# Antibody replacements against a bacterial DUSAM domain-containing protein

An arginine near the end of a target helix stood out in this site, contacted by both the heavy chain (HC) and the light chain (LC) of the starting antibody Fv. The target was a bacterial DUSAM domain-containing protein. All structures, and every verdict on whether binding rose, fell or held, came from computation rather than measurement.

Target sequence: MQAAIAAVHDEASRAEDTDWPQVLALYEVLMGLMDNPMVALNHAIATAMVHGPRAGLSLLEGLAREGRLEGNHRLDAVRAHLLERAGKTGAAVVHYRKAAERTTSLPERDYLLTQAARLSDEMA

Starting Fv: VH: EVQLQQSGTVLARPGASVKMSCKASGYTITDFEMHWVKQRPGQGLEWIGTIDFETDYESYNQKFKGKAKLTAVTSASTAYMEVSSLTNEDSAVYYCTRMRYYGDKTETYWGQGTSVTVSS VL: DVLMTQTPLSLPVSLGDQASISCRSSQSILNSYLNRLLEWYLQKPGQSPKLLIYKLSNRASGVPDRFSGSGSGTDFTLKISRVEAEDLGVYYCFQSGYGMTFGGGTKLEIK

Numbering runs sequentially along each chain; antibody residues carry HC or LC, and all others are the target's. That arginine, R65, met CDR-H3, CDR-L1 and CDR-L3. CDR-L1 also covered a hydrophobic patch around M31, while CDR-H2 reached L83, V94 and K98. Each variant was built from and compared with the incumbent, the best design so far.

## LC G97→R

With LC G97→R in CDR-L3, the design scored far below the start. The glycine had grazed S58, L59 and G62, whereas the variant could not be placed reliably. There was probably too little room for a long, charged side chain.

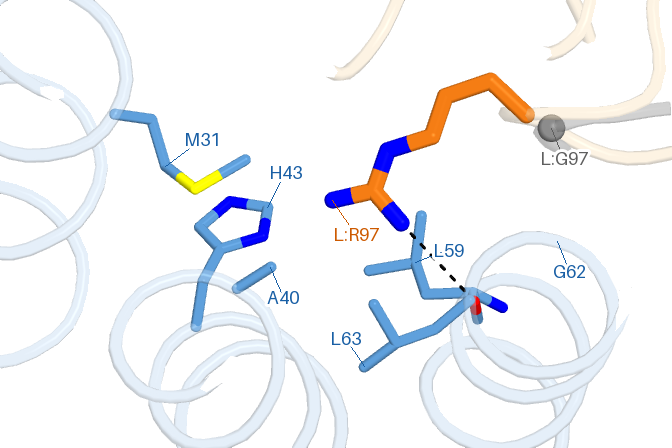
LC G97→R, with the old residue gray, the new one orange and target residues, including L59, G62 and L63, blue. Dashes in these pictures mark polar contacts in a single prediction; the text counts only contacts that most of the models share.

## LC Y33→W

LC Y33→W in CDR-L1 scored above the start and became the incumbent. Both rings lay against M31, A40, L63 and E66, so no new partner explained the gain. The larger indole may have covered this mostly hydrophobic patch more fully.

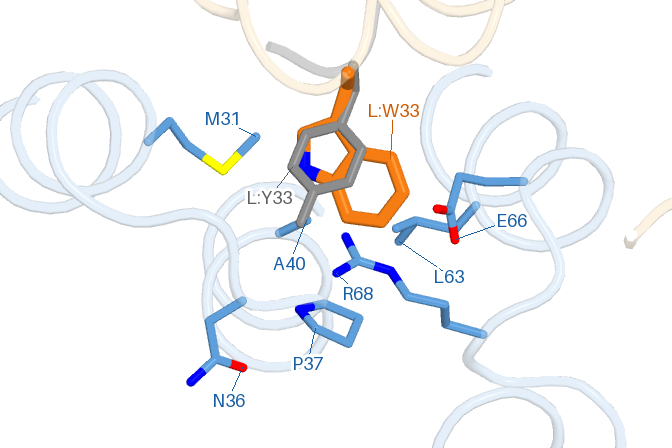
LC Y33→W among M31, A40, L63 and E66.

## HC Y57→W

The CDR-H2 replacement HC Y57→W fell far below the incumbent. Tryptophan kept tyrosine's contacts with L57, L83 and K88 and added R54 and A86, but HC T55 lost V94. The extra bulk possibly displaced the loop.

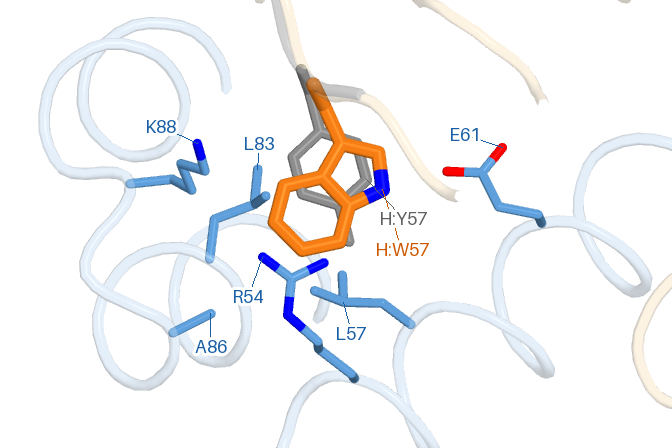
HC Y57→W beside R54, L57, L83, A86 and K88.

## LC S32→P

A variant carrying LC S32→P scored far below the incumbent. This CDR-L1 serine had hydrogen-bonded to the M31 backbone; with proline, no dependable binding arrangement emerged. Proline lacks the hydroxyl and restricts the backbone, which this version of the loop apparently could not accommodate.

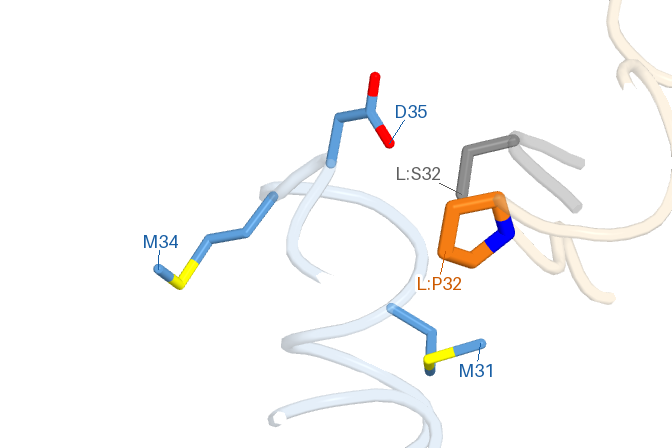
LC S32→P, overlaid on the earlier design's pose, near M31, M34 and D35.

## LC L30→N

LC L30→N in CDR-L1 landed far below the incumbent. Leucine had rested against M31, while asparagine only brushed M31 and G32. LC W33 picked up L59, but that seemingly did not offset trading a hydrophobic contact for a polar amide.

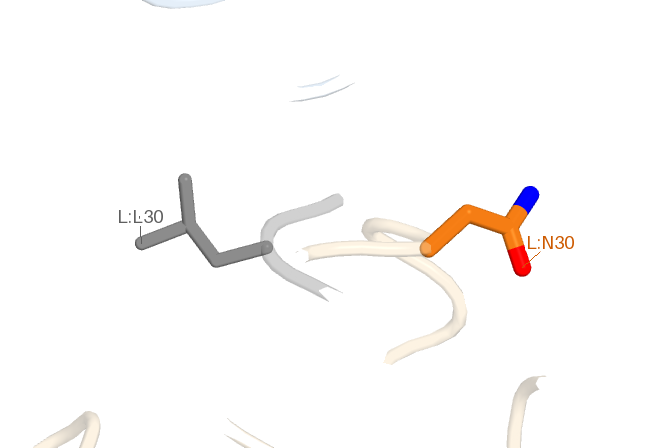
LC L30→N, with the old binder overlaid on the new pose.

## HC E54→M, HC Y57→F and LC L37→H

Together, HC E54→M, HC Y57→F and LC L37→H scored below the incumbent. Methionine gave up the salt bridge to K98 and close contact with V94. Phenylalanine kept L57 but exchanged L83 and K88 for R54 and E61. Histidine retained G62 and E66 but released R65, whose polar partners also changed. Any of these shifts could have contributed.

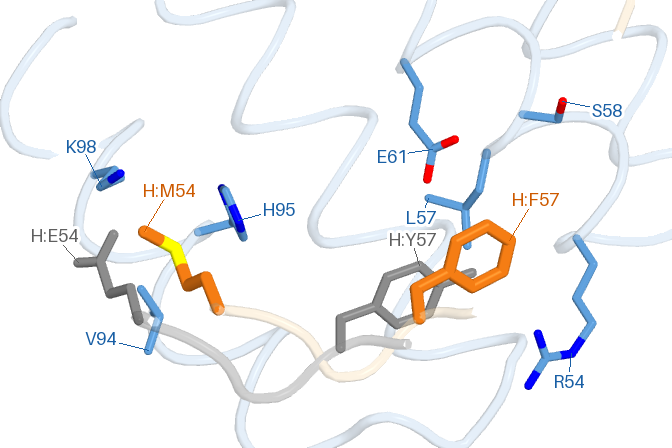
HC Y57→F and HC E54→M with R54, L57, E61, V94 and K98.

## HC S59→G, LC F94→V and LC M100→E

Combining HC S59→G, LC F94→V and LC M100→E put the design far below the incumbent. The serine had made only glancing contact with E61, as had the other two with R65, yet the variant's placement became uncertain. Such faint contacts did not explain the drop.

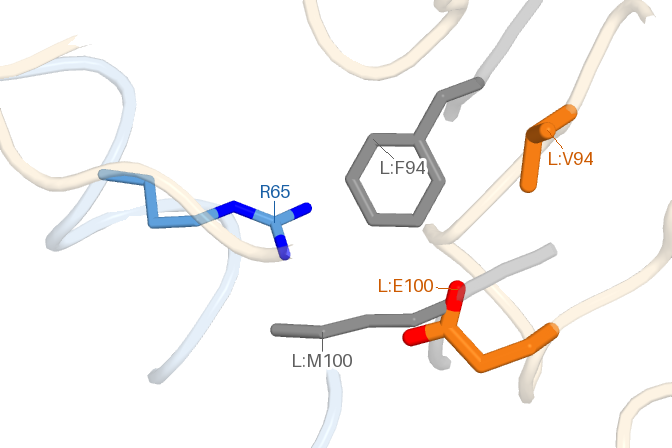
LC M100→E and LC F94→V near R65.

## HC G103→N

HC G103→N in CDR-H3 came in far below the incumbent. Glycine had shared a backbone-to-backbone hydrogen bond with R65, and the variant yielded no reliable complex. That close approach may have depended on glycine's small size or flexibility.

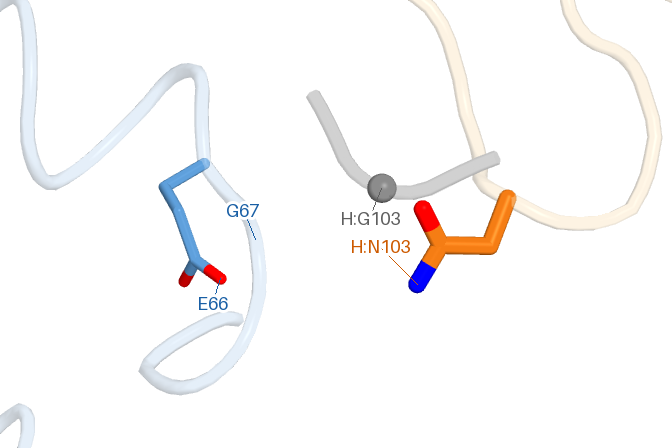
HC G103→N next to E66 and G67.

## LC I29→S, LC N31→Y and LC S32→P

The variant with LC I29→S, LC N31→Y and LC S32→P scored above the incumbent, and all three were carried forward. The first two positions had lacked lasting contacts; now LC S29 skimmed M31 and G32, and LC Y31 leaned on L59. LC P32 traded serine's hydrogen bond for packing against M31 and D35. LC W33 also gained L59, while R65 lost some polar contacts.

Proline alone had scored far below, so its new neighbours probably reshaped the loop to accept it. The gain could not be assigned to any one replacement.

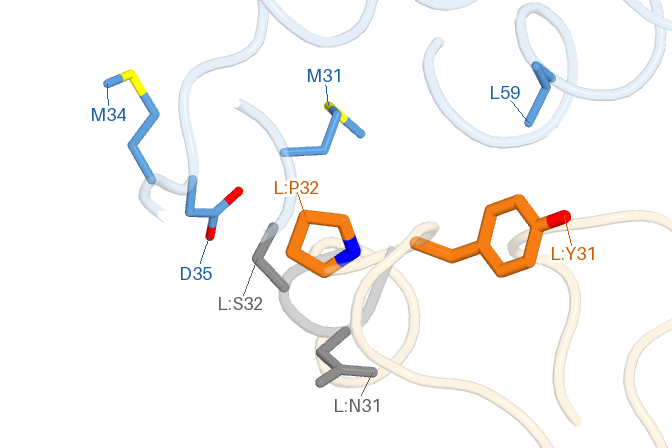
LC S32→P and LC N31→Y with M31, M34, D35 and L59.

## LC P32→S, LC W33→Y and LC Y98→A

LC P32→S, LC W33→Y and LC Y98→A jointly scored below the incumbent. Serine loosened the contact with M31 and D35, as alanine did with S58 and L59. Tyrosine hydrogen-bonded to the L59 and L63 backbones but no longer lay against M31 or E66. The lost packing plausibly outweighed the new bonds.

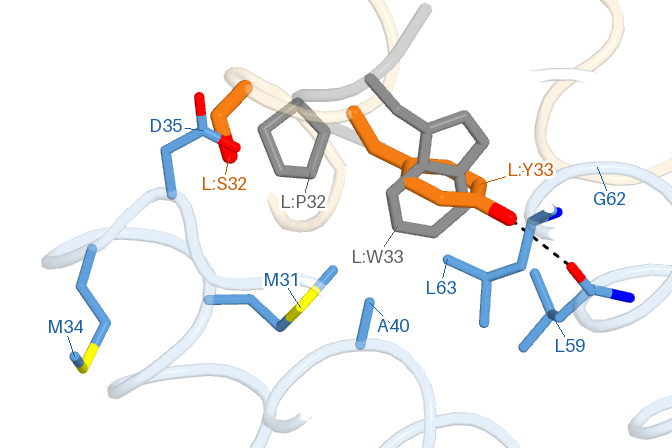
LC W33→Y and LC P32→S among M31, D35, A40, L59 and L63.

## HC Y57→F

On its own, HC Y57→F scored below the incumbent. The ring still met R54, L57, L83 and K88, but the hydrogen bond that tyrosine now made to R54 disappeared, suggesting that the hydroxyl mattered. HC E33 also came near the like-charged E61.

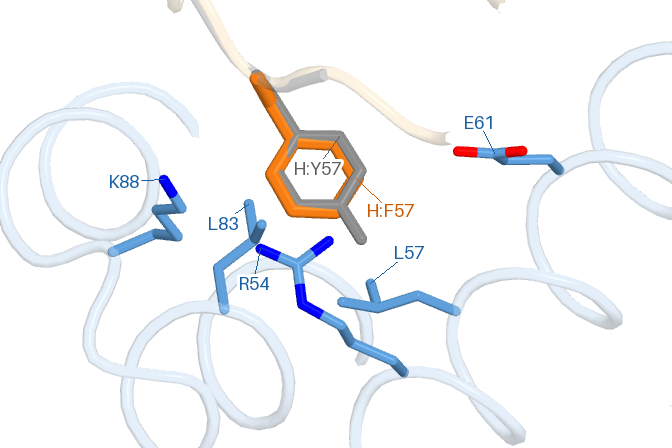
HC Y57→F with R54, L57, E61, L83 and K88.

## HC Y57→M, LC L30→Y and LC Y98→I

With HC Y57→M, LC L30→Y and LC Y98→I, the design dropped far below the incumbent. Methionine held L83 and K88 but lost R54 and L57. LC L30 had by then settled against E28, whereas tyrosine found no consistent partner. Isoleucine only grazed S58 and L59, where the ring had packed. Contacts thinned in both chains, leaving individual effects unresolved.

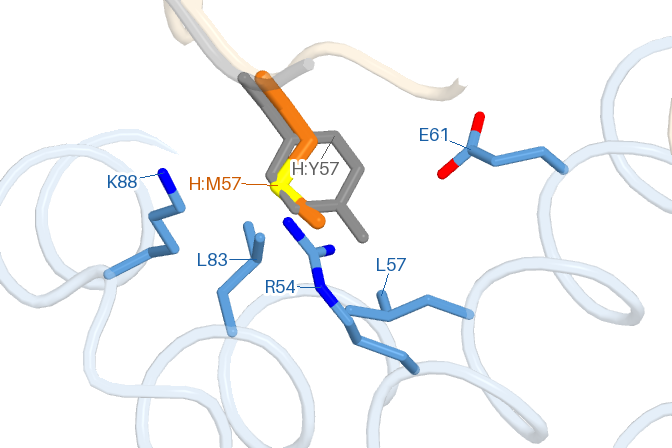
HC Y57→M amid R54, L57, L83 and K88.

## LC G99→Q

LC G99→Q in CDR-L3 scored far below the incumbent. Glycine had scarcely touched R65, yet glutamine left the complex poorly defined. The cause may have lain in loop shape rather than direct contact.

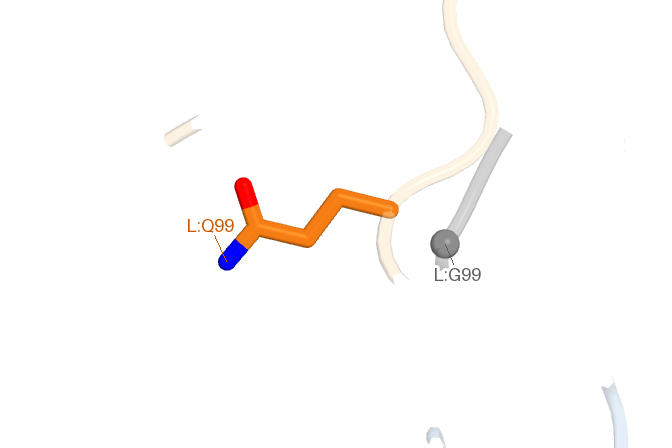
LC G99→Q, with no target residue near enough to draw.

## LC M100→P

LC M100→P in CDR-L3 lifted the design above the incumbent and was kept. Methionine had packed against R65, which proline only brushed. Elsewhere, HC S59 gained a hydrogen bond to E61 and LC R36 met R68, while HC Y102 left R65 and E66. A stiffer loop may have adjusted how the whole Fv sat.

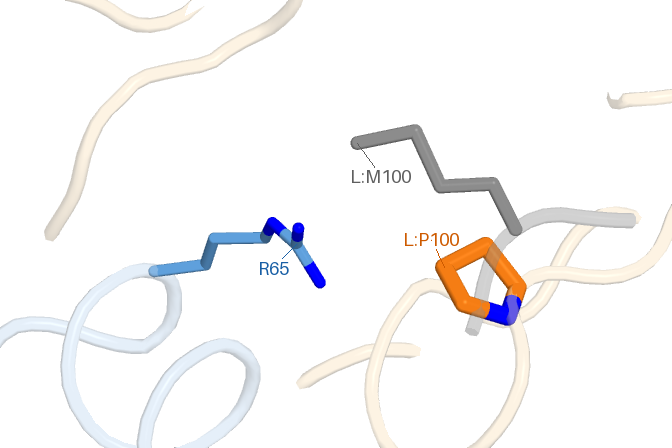
LC M100→P beside R65.

## LC I29→S, N31→Y, S32→P, Y33→W and M100→P together

The best design carried these five LC replacements and an unchanged HC. It scored far above the start, with a confidently predicted interface.

Final Fv: VH: EVQLQQSGTVLARPGASVKMSCKASGYTITDFEMHWVKQRPGQGLEWIGTIDFETDYESYNQKFKGKAKLTAVTSASTAYMEVSSLTNEDSAVYYCTRMRYYGDKTETYWGQGTSVTVSS VL: DVLMTQTPLSLPVSLGDQASISCRSSQSSLYPWLNRLLEWYLQKPGQSPKLLIYKLSNRASGVPDRFSGSGSGTDFTLKISRVEAEDLGVYYCFQSGYGPTFGGGTKLEIK

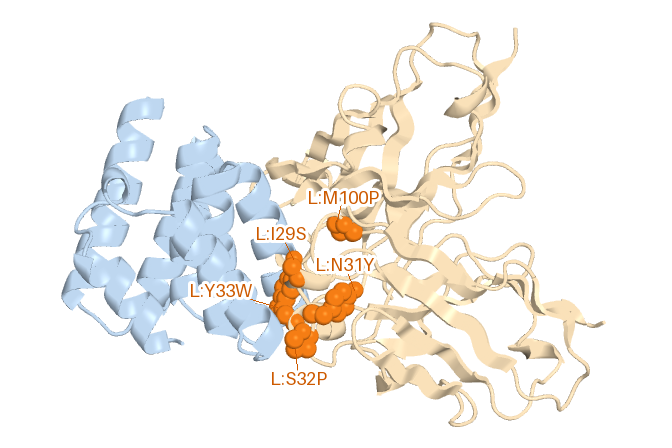
The final complex, with the target pale blue, the binder pale orange and the replaced side chains as orange spheres.

The predictions favored a large aromatic at LC 33 over M31, A40, L59 and L63, supported by leucine at LC 30 and tyrosine at LC 98. At HC 57 they preferred tyrosine, its ring against L57, L83 and K88 and its hydroxyl available to R54, over phenylalanine, tryptophan or methionine. Acidic HC E33 and HC E54 paired with R65 and K98, LC R36 paired with D35, and LC L37 packed along R65, though none was tested alone.

Proline suited LC 100, but was accepted at LC 32 only alongside the neighbouring replacements. The predictions argued against a polar amide at LC 30, extra bulk at HC 57, and adding sizeable side chains at LC G97, LC G99 or HC G103.